Engineer: The target is ADP-ribose glycohydrolase OARD1: MASSLNEDPEGSRITYVKGDLFACPKTDSLAHCISEDCRMGAGIAVLFKKKFGGVQELLNQQKKSGEVAVLKRDGRYIYYLITKKRASHKPTYENLQKSLEAMKSHCLKNGVTDLSMPRIGCGLDRLQWENVSAMIEEVFEATDIKITVYTL

The starting antibody Fv is: VH: QVQLVQSGAEVKKPGASVKVSCKASGYTFTKHNIHWVRQAPGQGLEWMGYISPNNGGTSYHQNFKDRVTMTRDTSISTAYMELSRLRSDDTAVYYCARAQRLAPPYLALTIWGQGTTVTVSS VL: DIVMSQSPSSLSASVGDRVTITCKSSQSLYDSDLELTMLAWYQQKPGKSPKLLIYWAKLLQSGVPDRFSGSGSGTDFTLTISSLQPEDFATYYCQQSLSPITFGQGTKLEIK

The predicted pose of the binder on its target:
């Protein structure tokens, strides 16, 4: 039986904000999940494509499932977690874990301290948020990186 | 710097009890299960059970269920394992270890304490 | 309980060798709800606590050198060290976490 995961403010790496992700502080780096083909044809990925462009720049990085593609925009990084091969596929917890580790490494090397994201891997992608949020907290546990999750 | 620090070595006589402590630091104590694993001299690893610090719920391996009690004190981020009616074959190093939070509770053990040697001799 | 059998029980190897250790479970370790294989590998040096190397059969734990890799699925699993280093001489354990936790009996890796 899966129990509901309650957010614990005392020990939580993650802060939850109800609102528009793109209204986050302009100094925050951003993250979301895409496929290897970089189609960004549904969900919040459409808004990332509209706001930041760079589809050919992402394709040129040739990132595979379990990796991360990165754009730099206005002094911050936009992270594209590659969690599936094609837009129509579903991500796996394994590939999400690998992509999160890759993002953490890039953040540490490049001085990222604040990271804003949606509930990645959930909704149409069918991963359970209680598992995804636990993975995010585990991956970033040894860092000082602040993570904010935006919900509508 | 996530760590688990265990209490010191114990020497006990058969029939006694031992209570080993495991103090957690560097993370939110209530978000990870604590497992207990022992290792007799020259032998492999033997899982004893776990406690969820969140609600105090426990699960014990059948071999220990009538002799082991696992507890915690969340105010000092400390887990405890008590083994009663000790026998000479309970001589072992006792480890606490933190699990990943991803369900189910039997996930990989990511952080280990340094171990507590318990010697049971007449 | 799920029985975990390791092979070999011990082996000798030289620095630079490729080493393979196998682990077989008495039933599949695949969790269909999580779509994960619930197998981990640990390294233990004498007098020290175990150290996690690999989880979910093939994911490398943070801070572990990439000469370590895990493979396999279902009931048959392999830990590989691609180029053995002096610090790799230790005992290795596989562990299933499907329910309840059990460990393999260990494989002792010694310097030749």
């Amino acid at each position: 039986m899966a129990s509901s995961l309650n957010e614990d403010p005392e020990g939580s790496r993650i802060t939850y904000v109800k609102g528009d992700l793109f209204a986050c502080p302009k100094t925050d780096s951003l993250a979301h999940c895409i496929s290897e083909d970089c189609r960004m044809g549904a969900g919040i990925a459409v808004l990332f494509k509209k706001k930041f462009g760079g589809v050919q720049e992402l394709l040129n990085q040739q990132k595979k499932s379990g990796e991360v593609a990165v754009l730099k925009r206005d002094g911050r990084y936009i992270y594209y977690l590659i969690t599936k091969k094609r837009a129509s596929h579903k991500p796996t917890y394994e590939n999400l874990q690998k992509s999160l580790e890759a993002m953490k490494s890039h953040c540490l090397k490049n001085g990222v301290t604040d990271l804003s994201m949606p509930r990645i891997g959930c909704g149409l992608d069918r991963l359970q948020w209680e598992n995804v949020s636990a993975m995010i907290e585990e991956v970033f546990e040894a860092t000082d990186i602040k993570i904010t999750v935006y919900t509508l | 710097q996530v760590q688990l620090v265990q209490s010191g070595a114990e020497v006990k006589k058969p029939g006694a009890s031992v209570k080993v402590s495991c103090k957690a630091s560097g993370y939110t104590f209530t978000k990870h299960n604590i497992h207990w694993v022992r290792q007799a001299p020259g032998q492999g690893l033997e899982w004893m059970g776990y406690i969820s610090p969140n609600n105090g719920g426990t699960s014990y391996h059948q071999n220990f269920k009538d002799r082991v009690t696992m507890t915690r004190d969340t105010s000092i981020s400390t887990a405890y394992m008590e083994l009663s009616r000790l026998r000479s074959d309970d001589t072992a190093v006792y480890y606490c270890a933190r699990a990943q939070r991803l369900a189910p509770p039997y996930l990989a053990l990511t952080i280990w304490g340094q171990g507590t040697t318990v010697t049971v001799s007449s | 309980d799920i029985v975990m059998s390791q092979s070999p029980s011990s082996l000798s190897a030289s620095v630079g060798d490729r080493v393979t250790i196998t682990c077989k479970s008495s039933q599949s370790l695949y969790d269909s709800d999580l779509e994960l294989t619930m197998l981990a590998w640990y390294q233990q040096k004498p007098g020290k606590s175990p150290k996690l190397l690999i989880y979910w059969a093939k994911l490398l734990q943070s801070g572990v050198p990439d000469r370590f890799s895990g493979s396999g699925s279902g009931t048959d699993f392999t830990l590989t060290i691609s180029s053995l280093q002096p610090e790799d001489f230790a005992t290795y354990y596989c562990q299933q976490s499907l329910s309840p936790i059990t460990f393999g009996q260990g494989t002792k890796l010694e310097i030749k």

Analyst: Every structure and binding outcome here is predicted by computation, not measured.

Engineer: Numbering sequentially along each chain, with H: for heavy, L: for light and no prefix for the target, what does H:Arg98 to Asn in CDR-H3 do?

Analyst: Predicted affinity falls sharply. The arginine forms a salt bridge with Glu141, and with asparagine the antibody cannot be placed reliably on the target. A short, neutral amide probably lacks both the reach and the charge for that pairing. The starting design remains the parent sequence.

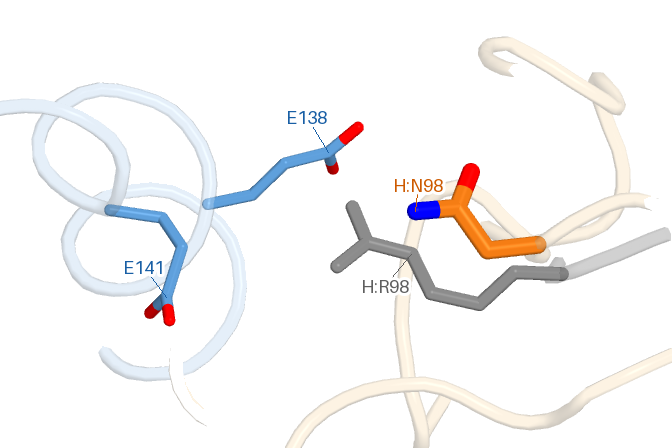
H:Arg98 to Asn, with the old side chain gray, the new one orange, and target residues Glu138 and Glu141 blue. Here and below, any dashes link polar atoms that lie close in one sampled model; the discussion ignores those that don't recur across predictions.

Engineer: What about H:Leu102 to Phe in CDR-H3, together with L:Leu98 to Tyr in CDR-L3?

Analyst: Predicted affinity rises, and this variant becomes the parent sequence. H:Leu102 rests against Asn131, whereas phenylalanine also reaches Tyr93 and Met135, and H:Arg101 gains a backbone hydrogen bond to Glu138. Neither residue at L:98 holds a steady target contact. The larger ring plausibly fills a hydrophobic patch, but the mutations arrive together, so neither can take the credit alone.

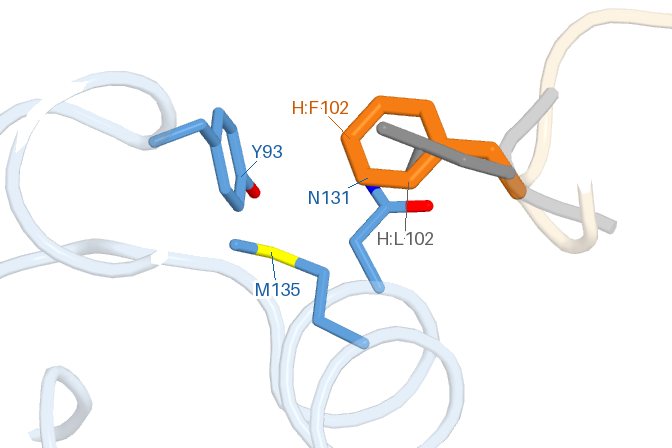
H:Leu102 to Phe, with target residues Tyr93, Asn131 and Met135.

Engineer: How does L:Leu59 to Asn in CDR-L2 fare?

Analyst: There is a large decrease in predicted affinity. Leucine lies against Glu94, Gln97 and Lys98 on a target helix, and the variant has no dependable binding arrangement. Those polar residues have hydrocarbon stems, which may suit leucine better than a small amide.

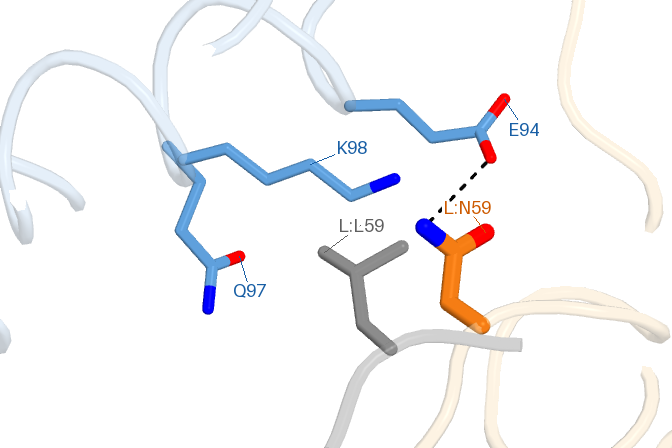
L:Leu59 to Asn, with target residues Glu94, Gln97 and Lys98.

Engineer: And H:Lys31 to Gln in CDR-H1?

Analyst: Predicted affinity is essentially unchanged, so lysine stays. Although it forms a salt bridge with Glu137 in the starting design, it only grazes Glu10 in the parent sequence. Glutamine similarly brushes Asp8, suggesting that little depends on this contact with the target's loop.

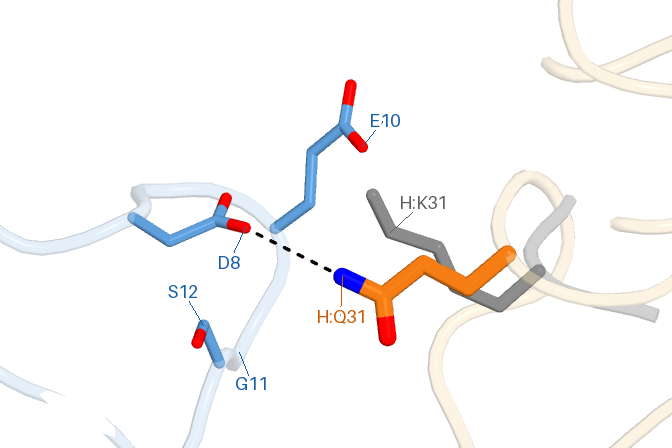
H:Lys31 to Gln, with target residues Asp8, Glu10, Gly11 and Ser12.

Engineer: What happens with H:Tyr27 to Thr in CDR-H1 plus L:Leu36 to Arg in CDR-L1?

Analyst: Predicted affinity falls steeply. In the parent sequence, H:Tyr27 skims Glu141 while L:Leu36 sits against Tyr93 and Glu94, but the variant's placement is uncertain. Arginine might disrupt that packing, or threonine might unsettle CDR-H1. Their effects cannot be separated, and neither is kept.

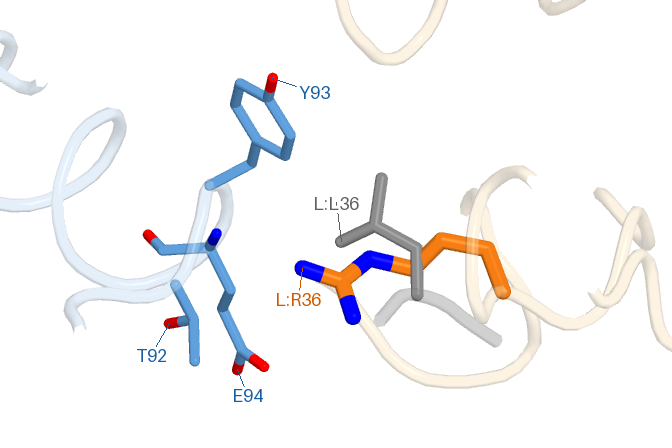
L:Leu36 to Arg, with target residues Thr92, Tyr93 and Glu94.

Engineer: What does H:Ala103 to Pro do in CDR-H3?

Analyst: It increases predicted affinity and joins the parent sequence. The contacts do not explain this. Alanine's backbone hydrogen bond to Asn131 disappears, and proline makes no lasting contact. H:Arg101 also loses its packing against Glu137, as does L:Leu36 against Tyr93. Proline restricts the backbone and might hold the loop in a useful shape, but that is conjecture.

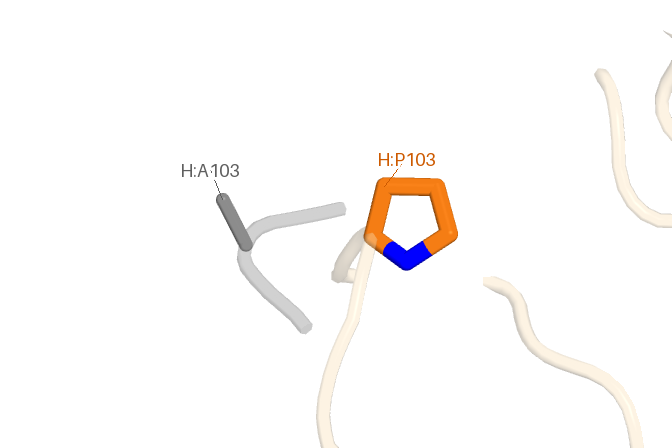
H:Ala103 to Pro, with the earlier binder laid onto the variant's pose and no target residue near enough to draw.

Engineer: How about L:Leu59 to Phe in CDR-L2?

Analyst: Predicted affinity decreases greatly. Like leucine, phenylalanine lies against Glu94, Gln97 and Lys98, but a salt bridge that the parent sequence makes between H:Arg98 and Glu138 is lost. The bulkier ring may shift the antibody enough to disturb the heavy chain's contacts.

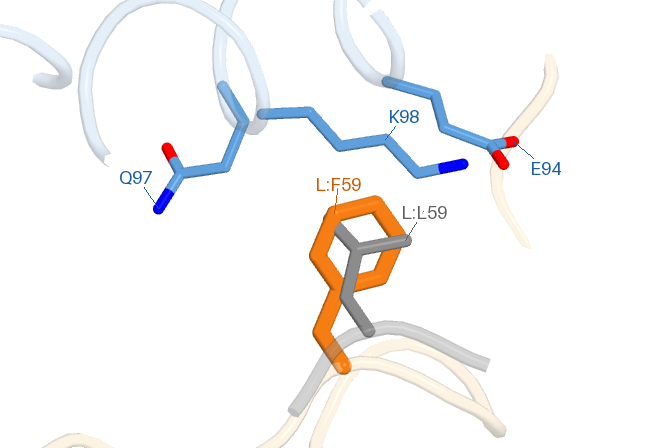
L:Leu59 to Phe, with target residues Glu94, Gln97 and Lys98.

Engineer: And L:Glu35 to His in CDR-L1?

Analyst: Predicted affinity holds about level, and the mutation is not carried forward. Glutamate has only glancing contact with Thr92 and Glu94, and histidine has no steady partner. L:Leu36 regains its contact with Tyr93, without evident benefit.

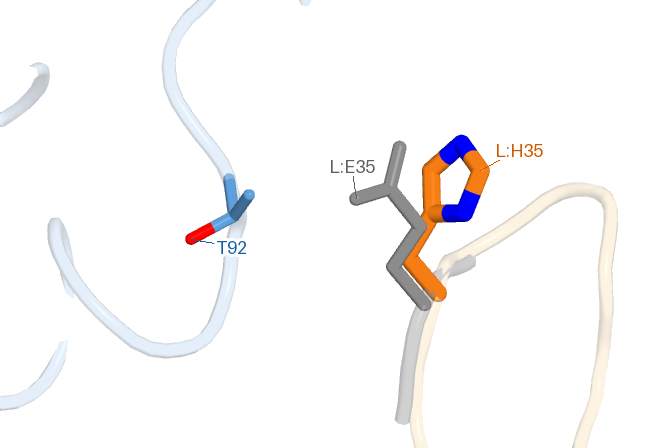
L:Glu35 to His, with target residue Thr92.

Engineer: What comes of L:Trp56 to Gln in CDR-L2?

Analyst: A steep fall in predicted affinity. Tryptophan presses against Glu94 and Gln97, and with glutamine no trustworthy complex emerges. An amide can form hydrogen bonds, but it probably cannot replace the broad, rigid surface that the ring offers this helix.

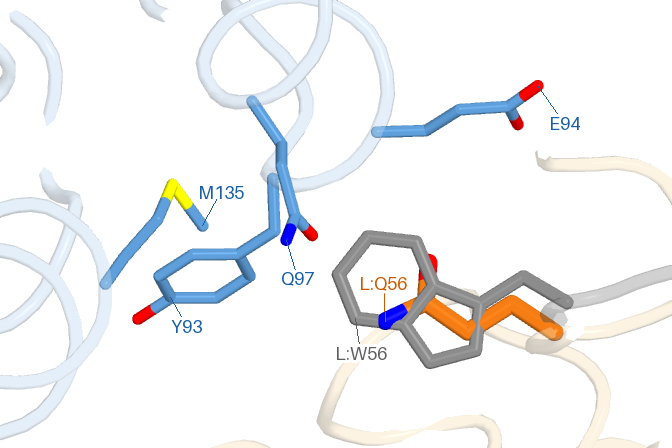
L:Trp56 to Gln, with target residues Tyr93, Glu94, Gln97 and Met135.

Engineer: How does H:Gln100 to Asn in CDR-H3 fare alongside L:Ser62 to Glu in CDR-L2?

Analyst: Predicted affinity decreases sharply, and neither mutation is kept. H:Gln100 only brushes Glu138, and L:Ser62 is at the edge of contact with Lys104, yet the variant cannot be positioned with confidence. Such light contacts do not explain the loss, and either mutation or both could be responsible.

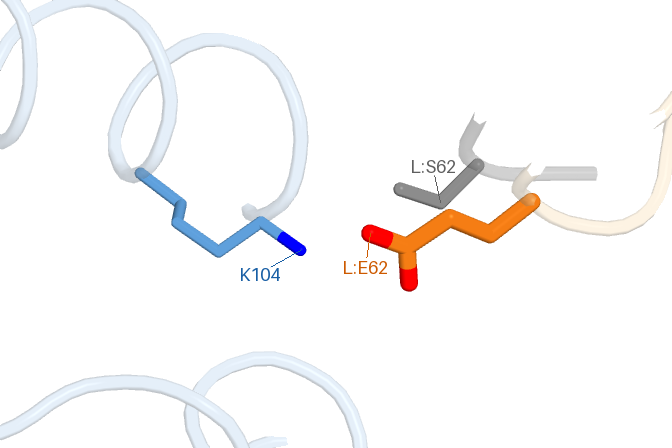
L:Ser62 to Glu, with target residue Lys104.

Engineer: What about L:Tyr55 to Leu, in the framework beside CDR-L2?

Analyst: Predicted affinity falls. Tyrosine both hydrogen-bonds to Gln97 and rests against it, whereas leucine is shorter, lacks the hydroxyl and makes no stable contact. L:Leu59 also loses its packing with Glu94 and Gln97, so tyrosine may help seat the neighboring loop.

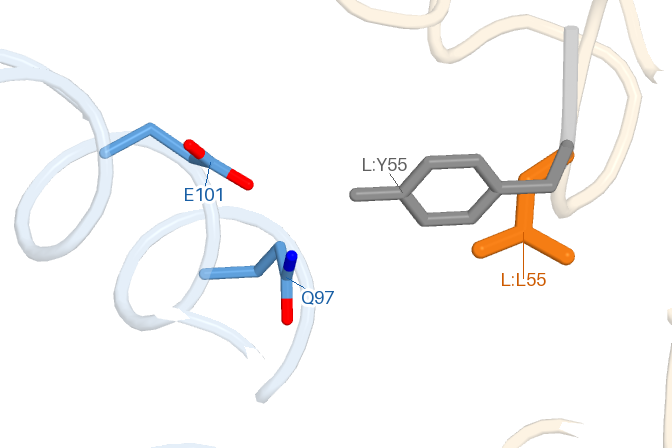
L:Tyr55 to Leu, with target residues Gln97 and Glu101.

Engineer: And L:Leu59 to Glu in CDR-L2?

Analyst: Predicted affinity falls a long way. Leucine's contacts with Glu94, Gln97 and Lys98 give way to an uncertain placement. Glutamate could in principle pair with Lys98, but Glu94 may repel it. Taken with asparagine and phenylalanine, this suggests a preference for a nonpolar side chain of leucine's size and shape.

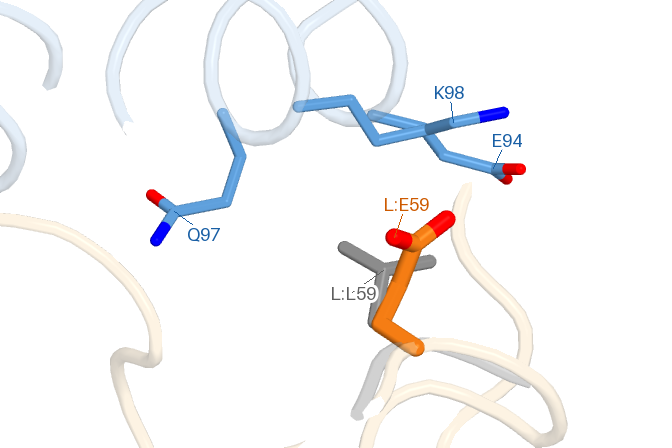
L:Leu59 to Glu, with the variant laid onto the earlier design's pose beside target residues Glu94, Gln97 and Lys98.

Engineer: What does the framework mutation L:Tyr55 to Lys do?

Analyst: It decreases predicted affinity. Lysine keeps a hydrogen bond to Gln97 but not the ring's packing, and both L:Leu36 and L:Leu59 stop resting against Glu94. The hydrogen bond alone appears insufficient.

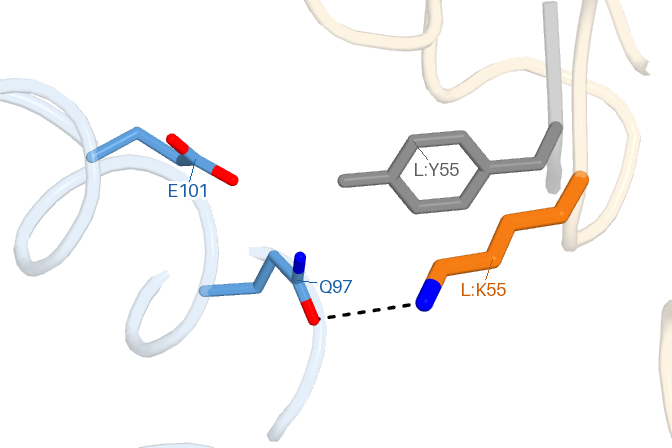
L:Tyr55 to Lys, with target residues Gln97 and Glu101.

Engineer: How about L:Trp56 to Ile in CDR-L2?

Analyst: The decrease in predicted affinity is large. Without tryptophan against Glu94 and Gln97, the bound arrangement becomes unreliable. Since nonpolar isoleucine and polar glutamine both fare badly, the ring's size and flatness probably matter beyond simple hydrophobicity.

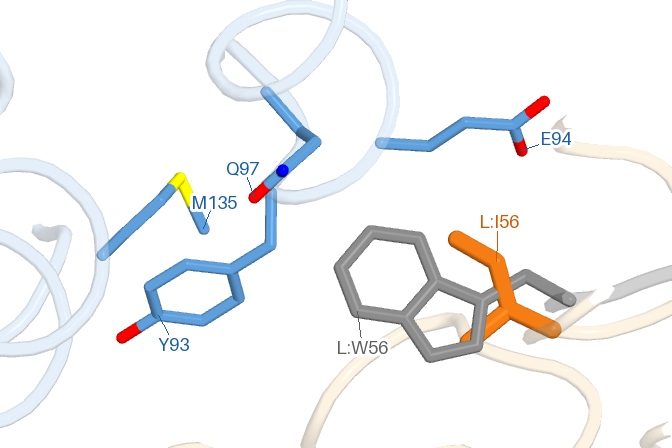
L:Trp56 to Ile, with target residues Tyr93, Glu94, Gln97 and Met135.

Engineer: And H:His32 to Asn in CDR-H1, with L:Tyr55 to Arg in the framework?

Analyst: Predicted affinity falls, so the parent sequence stands. H:His32 only grazes Glu138 and Glu141, while asparagine gains a hydrogen bond to Glu138. Arginine hydrogen-bonds to Gln97 without tyrosine's packing, and L:Leu59 loses its contact with Glu94. The resemblance to the lysine variant points to the missing ring, though this pair does not isolate it.

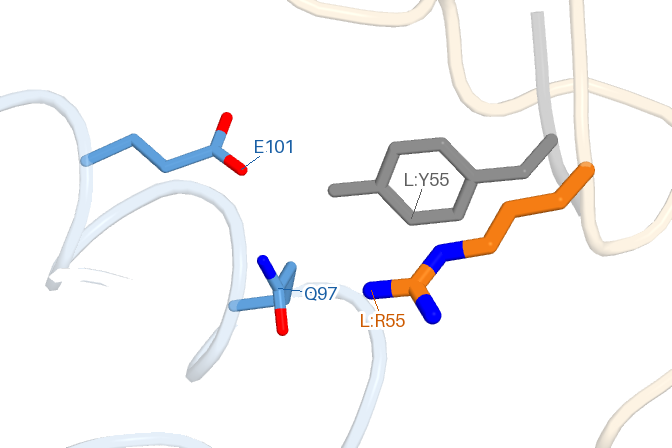
L:Tyr55 to Arg, with target residues Gln97 and Glu101.

Engineer: Which design is best overall?

Analyst: The one carrying H:Leu102 to Phe, H:Ala103 to Pro and L:Leu98 to Tyr. Its interface is modelled with confidence, and its predicted affinity is far above the starting design's: VH: QVQLVQSGAEVKKPGASVKVSCKASGYTFTKHNIHWVRQAPGQGLEWMGYISPNNGGTSYHQNFKDRVTMTRDTSISTAYMELSRLRSDDTAVYYCARAQRFPPPYLALTIWGQGTTVTVSS VL: DIVMSQSPSSLSASVGDRVTITCKSSQSLYDSDLELTMLAWYQQKPGKSPKLLIYWAKLLQSGVPDRFSGSGSGTDFTLTISSLQPEDFATYYCQQSYSPITFGQGTKLEIK

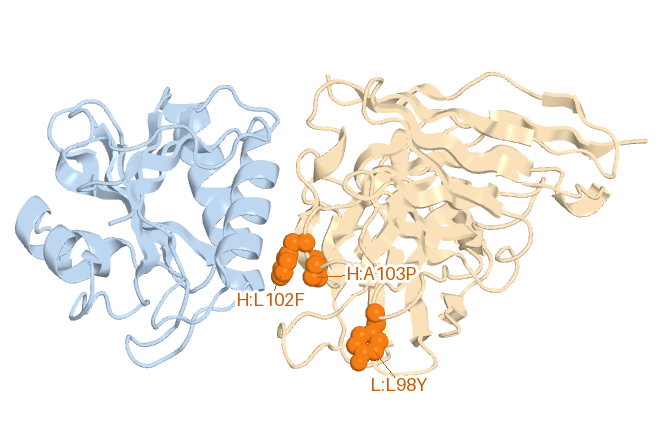
The whole final complex, with the target pale blue, the binder pale orange and the side chains that differ from the start as orange spheres.

Engineer: So what does this target want from a binder?

Analyst: The predictions favor positive charge facing the target's acidic helix, with H:Arg98 bridging to Glu138 and Glu141, and H:Arg101 to Glu137. They also favor proline at H:103 and, though its effect is not isolated, an aromatic ring at H:102 against Tyr93, Asn131 and Met135.

Along the helix from Tyr93 to Lys98, they favor close packing: a ring with a hydroxyl at L:55, a broad aromatic at L:56 and a medium-sized aliphatic side chain at L:59. L:Leu34 and L:Leu36 add packing, and L:Lys58 pairs with Glu94.

They argue against a short, neutral residue at H:98, removing the rings at L:55 or L:56, and making L:59 polar or bulkier. H:31 and L:35 appear more tolerant, at least of the mutations tried.